# A nanobody against an AraC-type DNA-binding domain

The binder covers the end of one target helix, the short loop that follows it and the face of the next helix. This surface, a mix of nonpolar side chains, exposed backbone and charged groups, belongs to an AraC-type DNA-binding domain-containing protein from Actinomycetes.

Target sequence: MFVDAFGKTPIAYLTMLRVQEMARLLRESDLSVAAVGRCVGWSSRSRATEAFIEHVGLSPSRYRSMRPVVADR

Starting nanobody: QVQLVESGGGLVQAGGSLRLSCTASGYPVSKYVNAWYRQAPGKERELVAAILIIGITFYADSVKGRFTISRDNTKNTVSLQMDSLKPEDTAVYYCNAEKYYARYGSSDEFWGQGTQVTVSS

This is the structural model for those sequences.
């Protein structure tokens, strides 16, 4: 599928999928933001961080701290 | 001008249900992280539930399985369905909207005035 229900281009849709996977990895691991970005295909930490914030609405560190977790902080 | 207006609070018996609603004006709820916080007397304000821009939800362990956050972009509202209520859920509930700005390293944040939820035993 090359266009979703919102009329997005293939590039914009790919960005959304990468951010969703970043959110999963940040929730499920202790990987750094840079490492998470690389896992989803971004070599630039700043690009990964900007895309994450645009779609999620939180910084990656705030996102990790907000979720209820078994590990205390 | 931004406003958040909560409704749906009140008194309910243990085991009962309430639905809180937060209607936003001045911004689209779809572009913000939306959350419900609560504060009981003598306690710190705590996160109860949140829904991210992409629809991922989070719940405090104490409410997981009993509370459901949802967002209606057409009505510009955020709701908290609270089922199987316990006296420990008694608190003032606040809706919250947050958006992080990487350029400034800070968040823009809006709060409602709060709505009381009282659960009697």
């Amino acid at each position: 599928m090359f266009v979703d229900a919102f009329g997005k281009t293939p590039i914009a849709y790919l960005t959304m999928l990468r951010v969703q996977e970043m959110a999963r990895l940040l929730r499920e691991s202790d990987l750094s933001v840079a490492a998470v970005g690389r896992c989803v295909g971004w070599s630039s930490r700043s690009r990964a961080t900007e895309a994450f914030i645009e779609h999620v609405g939180l910084s990656p560190s705030r996102y990790r701290s907000m979720r209820p977790v078994v590990a205390d902080r | 001008q931004v406003q958040l207006v909560e409704s749906g609070g009140g008194l309910v018996q243990a085991g009962g249900s309430l639905r809180l609603s937060c209607t936003a004006s001045g911004y689209p709820v779809s572009k913000y992280v939306n959350a419900w916080y609560r504060q009981a007397p003598g306690k710190e304000r705590e996160l109860v539930a949140a829904i991210l821009i992409i629809g991922i939800t989070f719940y405090a362990d104490s409410v997981k399985g009993r509370f459901t956050i949802s967002r209606d972009n057409t009505k510009n509202t955020v709701s908290l369905q609270m089922d199987s209520l316990k006296p420990e859920d008694t608190a003032v509930y606040y809706c919250n909207a947050e958006k992080y700005y990487a350029r400034y390293g800070s968040s823009d944040e809006f709060w409602g005035q709060g709505t009381q939820v009282t659960v009697s035993s």

Every structure and binding outcome here is computed, with nothing measured in the laboratory. Residues are numbered sequentially along each chain, not by an antibody scheme. Each round mutates the working design, the best nanobody so far, and is compared with it.

## CDR2 and CDR3 around the target loop

Is F58I/E98N/Y100A expected to enhance or reduce affinity? Binder Phe58 rests on target Arg27 and Tyr63. In CDR3, Glu98 touches target Leu58 and forms a salt bridge with Arg62, while Tyr100 lies against target Ile53, Leu58 and Ser59, its backbone hydrogen-bonded to Gly57. Affinity is expected to fall, and no reliable pose emerges. Losing two rings and a charge may cost too much, but the three effects cannot be separated.

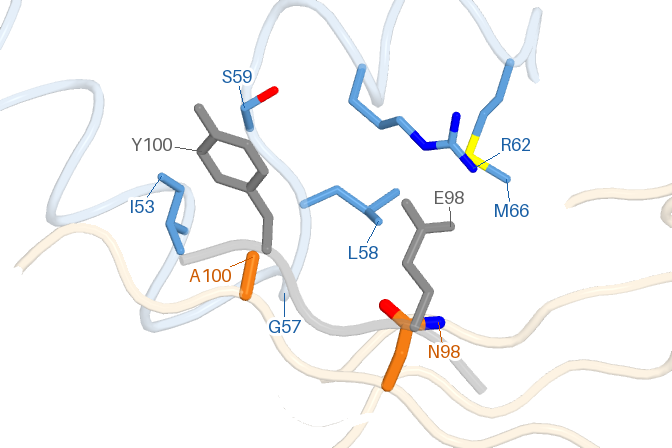
Y100A and E98N near target Gly57, Leu58 and Arg62, with old side chains gray, new ones orange and target residues blue. In every panel, a dashed line is a polar contact in that particular model; the text goes by what most predictions agree on, which may be fewer bonds.

What is the expected outcome of I56T? Binder Ile56, in CDR2, only grazes target Ala23, Arg27 and Tyr63. Binding is likely impaired, and the model cannot place the nanobody with confidence. Threonine is smaller and more polar, though such light contacts hardly explain the loss.

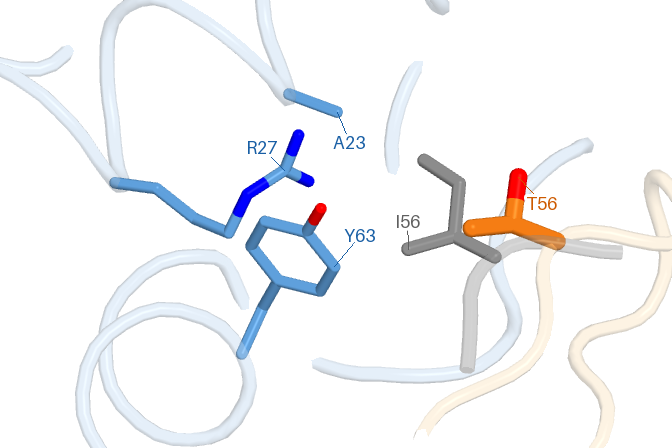
I56T beside target Ala23, Arg27 and Tyr63.

What's the verdict on L52G/I54Y? In CDR2, Leu52 sits on target Val56 and Tyr63, and Ile54 touches target Gln20 and His55, with a backbone hydrogen bond to the latter. The prediction is unfavourable, with weaker binding and an uncertain pose. Glycine may leave a hollow and loosen the loop, or tyrosine may crowd the helix end.

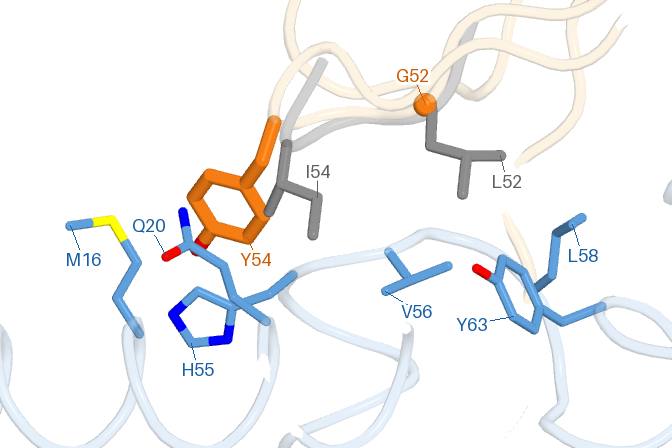
L52G/I54Y laid onto the earlier design's pose, near target Gln20, His55, Val56 and Tyr63.

Should I53N be kept or tossed? Binder Ile53, in CDR2, covers target His55, Val56 and Gly57 and shares a backbone hydrogen bond with Val56. Toss it, since predicted binding worsens. No convincing complex forms; isoleucine's branched, nonpolar side chain may shelter that bond in a way asparagine cannot.

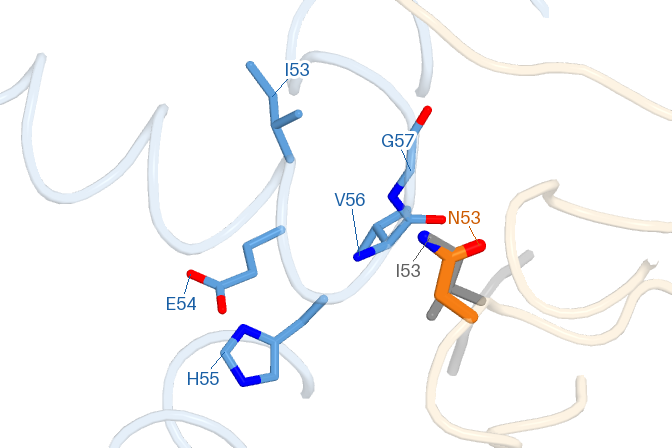
I53N beside target His55, Val56 and Gly57.

Is binding preserved with E98W/Y100T? Binder Glu98 pairs with target Arg62, and Tyr100 lines the target loop from Gly57 to Ser59. No, it is predicted to be reduced, and the pose is unresolved. As in the first round, the salt bridge and the tyrosine ring go together, so either could be responsible.

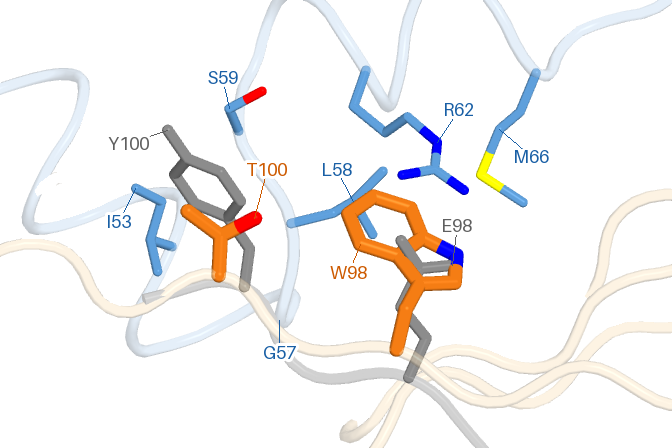
E98W/Y100T near target Gly57, Leu58, Ser59 and Arg62.

## The Val56 and Tyr63 patch and its neighbours

Is L52V expected to enhance or reduce affinity? Binder Leu52 occupies the nonpolar patch made by target Val56 and Tyr63. It is expected to enhance it, and the mutation enters the working design. Val52 touches the same two residues, so the contacts do not explain the gain. Perhaps its branching near the backbone steadies CDR2.

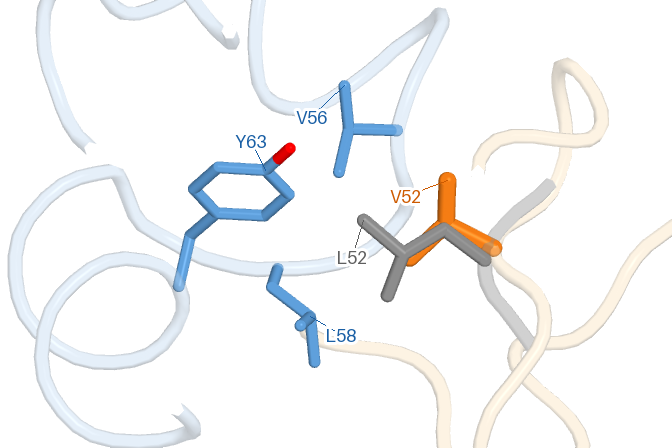
L52V against target Val56 and Tyr63.

How is V33T/I53V/K99R expected to compare with the working design? Binder Val33, in CDR1, meets target Gly57 and Leu58; Ile53 covers target His55 through Gly57; and Lys99, in CDR3, brushes target Gly57. Binding is likely impaired. Thr33 hydrogen-bonds to the backbone of target Val56 and touches Leu58 and Met66, while Arg99 remains peripheral. Neither Thr33 nor Val53 packs against target Gly57, a loss that may outweigh the new bond.

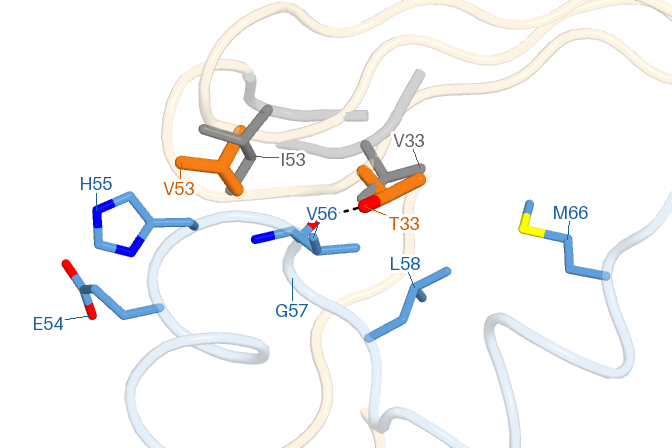
I53V and V33T near target Val56, Gly57, Leu58 and Met66.

What's the verdict on V52F/Y100E/R103K? Binder Val52 rests on target Val56 and Tyr63, Tyr100 lies along the target loop, and Arg103 in CDR3 has no lasting contact. The verdict is favourable: predicted binding improves, and all three mutations are carried forward.

Phe52 additionally reaches target Met66, while Lys103 still has no steady partner. Glu100 keeps the backbone bond to target Gly57, touches Leu58 and Arg62, and hydrogen-bonds to both the backbone and side chain of Ser59. Framework Tyr37 loses its hydrogen bond to target Arg62. A carboxylate plausibly suits the polar loop and nearby arginine, although no mutation can be credited alone.

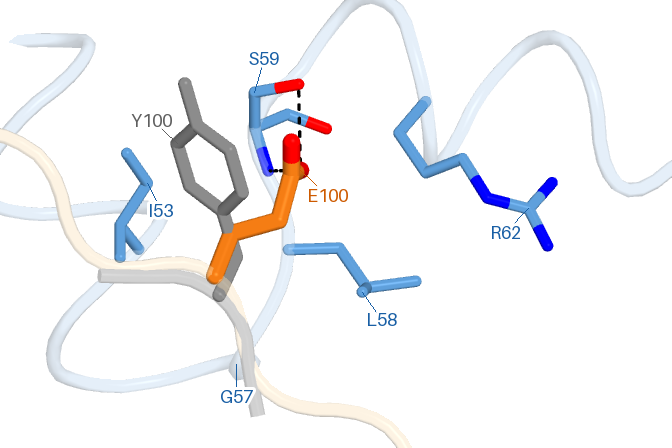
Y100E beside target Gly57, Leu58, Ser59 and Arg62.

Should F52M/I54F/E100P be kept or tossed? Binder Phe52 spans target Val56, Tyr63 and Met66, Ile54 holds target His55, and Glu100 bonds to target Gly57 and Ser59. Toss it: predicted binding worsens sharply, with no dependable pose. Proline has neither a carboxylate nor a backbone NH to offer the loop, though the CDR2 mutations may also contribute.

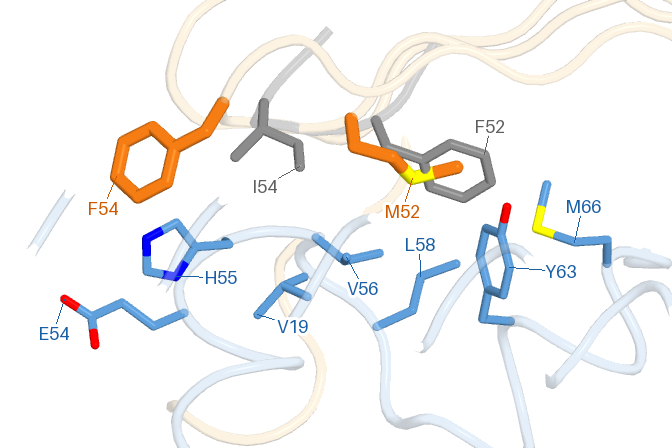
F52M and I54F near target His55, Val56, Tyr63 and Met66.

## CDR3 between Glu50 and Arg62

Is binding preserved with E98F/E100F? Binder Glu98 forms the salt bridge to target Arg62, and Glu100 supplies hydrogen bonds to the target loop. No, a large reduction is predicted. Phe98 retains only target Leu58, and Phe100 touches only target Ile53. Binder Ala102 also gains that isoleucine, while Val33 loses target Leu58. The added nonpolar contact apparently cannot replace the salt bridge and hydrogen bonds.

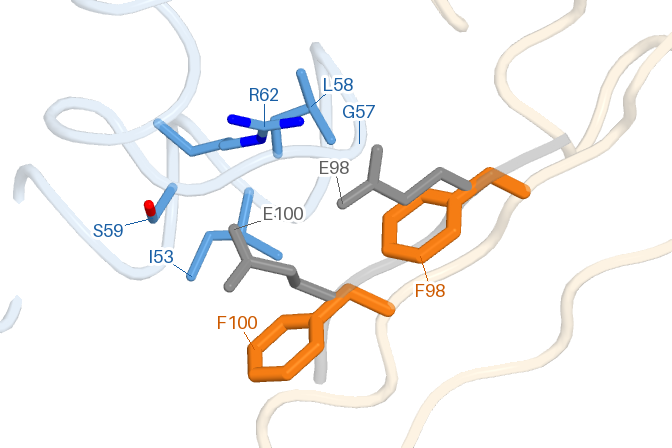
E98F/E100F near target Ile53, Leu58, Ser59 and Arg62.

Is K99L expected to enhance or reduce affinity? Binder Lys99 just skims target Ile53 and Gly57. The expected effect is a reduction. Leu99 settles against target Gly57, but neighbouring Glu100 loses contact with target Arg62. Leucine may shift CDR3 enough to disturb a more useful interaction.

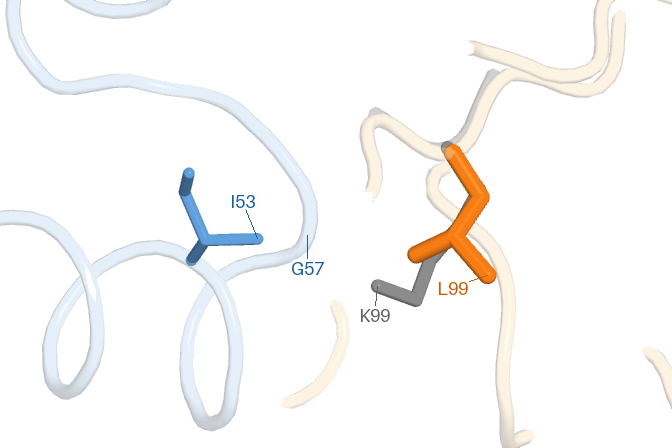
K99L beside target Ile53 and Gly57.

What is the expected outcome of A102L? Binder Ala102, in CDR3, now touches target Glu50. Binding is likely comparable, so the working design retains alanine. Leu102 adds contact with target Ile53, but this edge is probably too exposed for the extra bulk to matter.

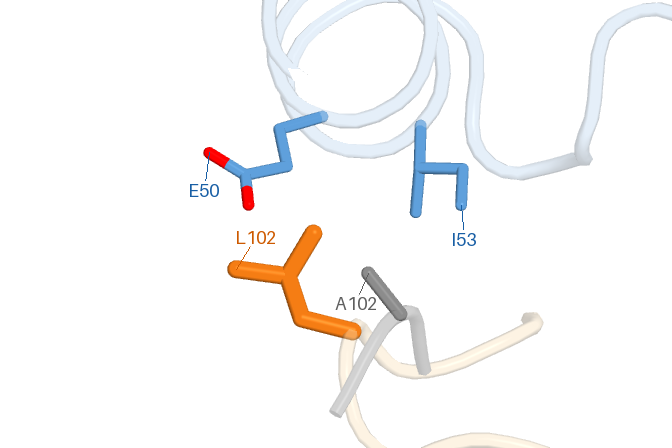
A102L beside target Glu50 and Ile53.

## CDR2 across the two helices

What's the verdict on F52V/F58I? Binder Phe52 covers target Val56, Tyr63 and Met66, while Phe58 now lies against target Arg27, Met66, Arg67 and Pro68. It is favourable, with better predicted binding, and both mutations join the working design.

Val52 touches target Val56 and Tyr63, and Ile58 takes target Tyr63 and Met66. Binder Tyr37 regains its bond to target Arg62, although binder Ile53 loses target His55. Two compact side chains may seat the nanobody better than two rings. The result also suggests that F58I was not the main problem in the first round.

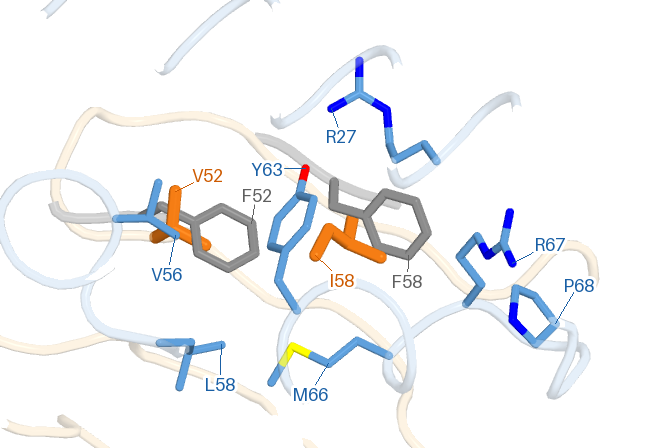
F52V/F58I near target Arg27, Val56, Tyr63 and Met66.

Should I53Q/E98Y/A102S be kept or tossed? Binder Ile53 sits on target Val56 and Gly57, Glu98 pairs with target Arg62, and Ala102 meets target Glu50. Toss it, as modelled binding worsens.

Gln53 keeps the old contacts, reaches target His55 and bonds to the backbone of target Glu54. Ser102 stays on target Glu50, and binder Ile54 gains target Val56. Tyr98 touches target Leu58 and Arg62, but the salt bridge is gone, as is binder Tyr37's hydrogen bond. The weakened hold on that arginine is a plausible cause.

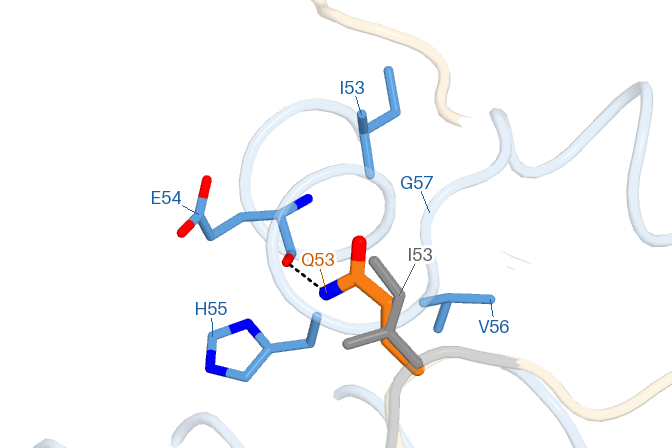
I53Q beside target Glu54, His55, Val56 and Gly57.

Is binding preserved with P28D/K99R? Binder Pro28, in CDR1, has no persistent target contact, and Lys99 brushes target Gly57. Yes, it is predicted to be essentially preserved, and the working design stays as it is. Asp28 finds no partner, Arg99 leans on target Gly57, and binder Ile54 and Ala102 pick up target Val56 and Ile53, respectively. Arginine, long and positive like lysine, seems tolerated, which points to the other two mutations in the seventh round's loss.

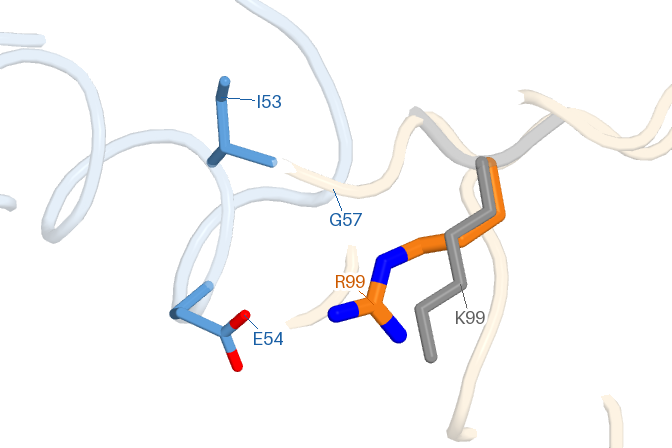
K99R near target Ile53, Glu54 and Gly57.

Is I53F/I54Q expected to enhance or reduce affinity? Binder Ile53 and Ile54 form backbone hydrogen bonds with target Val56 and His55, respectively, and pack around them. A large reduction is expected. Phe53 keeps its bond and covers target His55 through Gly57. Gln54 bonds to the backbone of target His55, but the earlier backbone pairing and packing there are lost. The two isoleucines may hold CDR2 in a shape that fits this helix end.

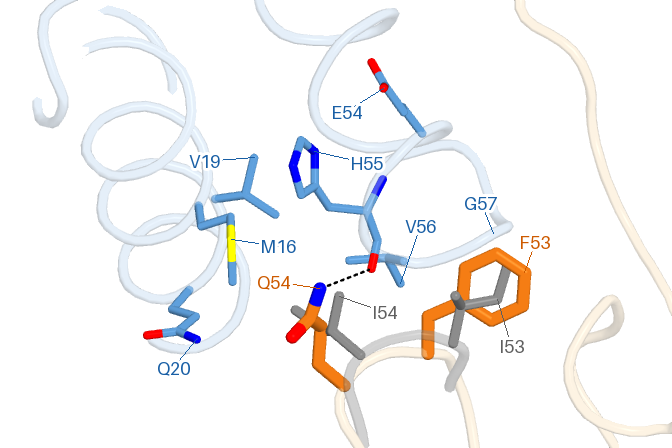
I53F/I54Q near target Gln20, His55, Val56 and Gly57.

How is V52I/I54R/E98N expected to compare with the working design? Binder Val52 rests on target Val56 and Tyr63, Ile54 holds target His55, and Glu98 pairs with target Arg62. Binding is likely much impaired, and no trustworthy pose is found. Removing the salt bridge and putting a charge at a nonpolar contact are both plausible causes; the modest change at 52 cannot be judged separately.

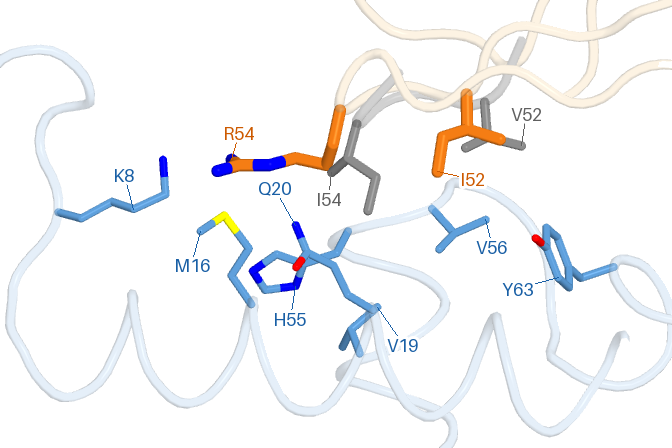
I54R and V52I near target Gln20, His55, Val56 and Tyr63.

## Both sides of Gly57

What's the verdict on I53V/K99S/E100T? Binder Ile53 covers target Val56 and Gly57, Lys99 grazes that glycine, and Glu100 engages target Gly57, Leu58, Ser59 and Arg62. It is unfavourable, with weaker predicted binding.

Val53 trades target Gly57 for His55, and Ser99 stays marginal. Thr100 touches target Ile53 and Leu58 and keeps the bonds to the loop backbone, but misses the Ser59 side chain and Arg62, against which binder Glu98 now packs. The shorter side chains may simply lack the reach.

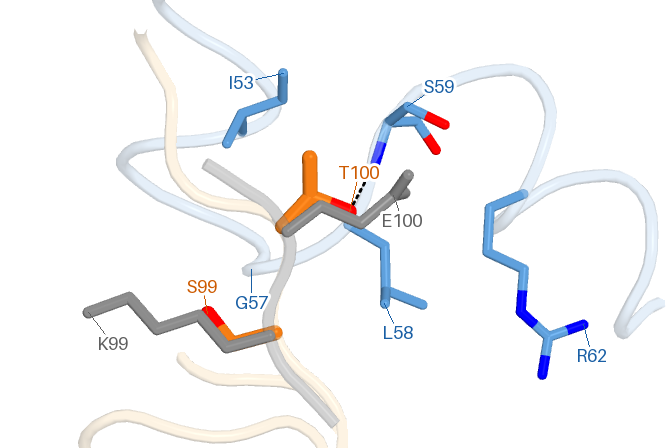
E100T and K99S near target Gly57, Leu58, Ser59 and Arg62.

Should V33Q/I56Y/Y101L be kept or tossed? Binder Val33 lies on target Gly57 and Leu58. Binder Ile56 skims target Ala23, Arg27 and Tyr63, and Tyr101 in CDR3 brushes target Ile53. Toss it: computed binding is far worse, and the nanobody's placement is uncertain. A long, polar glutamine may fit poorly against the loop, but any of the three could be responsible.

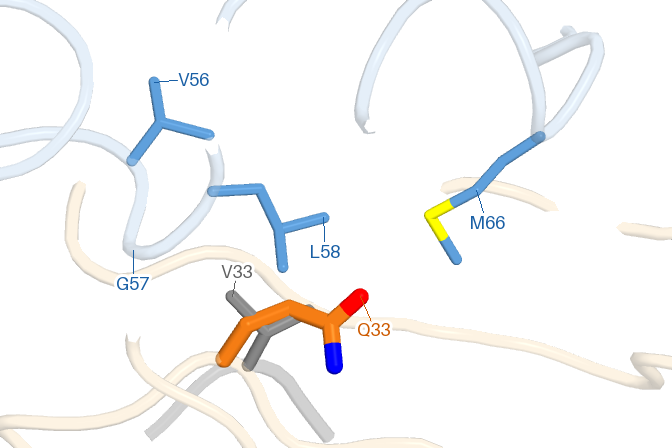
V33Q near target Val56, Gly57, Leu58 and Met66.

## The whole interface

The best design comes from the thirteenth round and differs from the start by L52V/F58I/Y100E/R103K. Its predicted binding is far better than the starting nanobody's, with moderate confidence in the modelled interface.

Final nanobody: QVQLVESGGGLVQAGGSLRLSCTASGYPVSKYVNAWYRQAPGKERELVAAIVIIGITIYADSVKGRFTISRDNTKNTVSLQMDSLKPEDTAVYYCNAEKEYAKYGSSDEFWGQGTQVTVSS

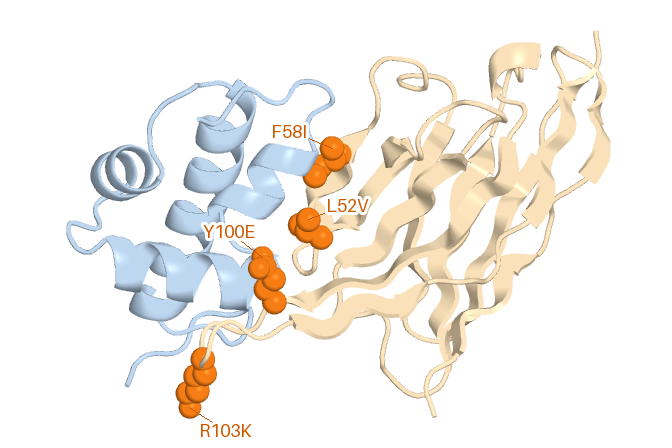
The final complex, with the target pale blue, the binder pale orange and side chains that differ from the start as orange spheres.

Over target His55, Val56, Gly57, Leu58, Tyr63 and Met66, the predictions favor compact nonpolar side chains. Binder Ile53 and Ile54 pair their backbones with the helix end, while Val33, Val52, Ile58 and framework Leu47 pack alongside. Phenylalanine is workable at binder positions 52 and 58, but valine with isoleucine fares better.

Around target Ser59 and Arg62, they favor acidic and hydrogen-bonding groups: binder Glu98 for the salt bridge, Glu100 for the loop and Tyr37 for a further bond to the arginine. Every variant lacking Glu98 fares worse, although each carries other mutations too. Binder position 99 appears to suit lysine or arginine, and 102 accepts alanine or leucine.

The predictions argue against asparagine at binder position 53, threonine at 56 and leucine at 99, each unfavourable on its own. With less certainty, they also discourage replacing Val33 or Ile54, or exchanging the two glutamates for aromatic rings. On this target, extra contacts do not appear to make up for disturbing the backbone pairing or the hold on Arg62.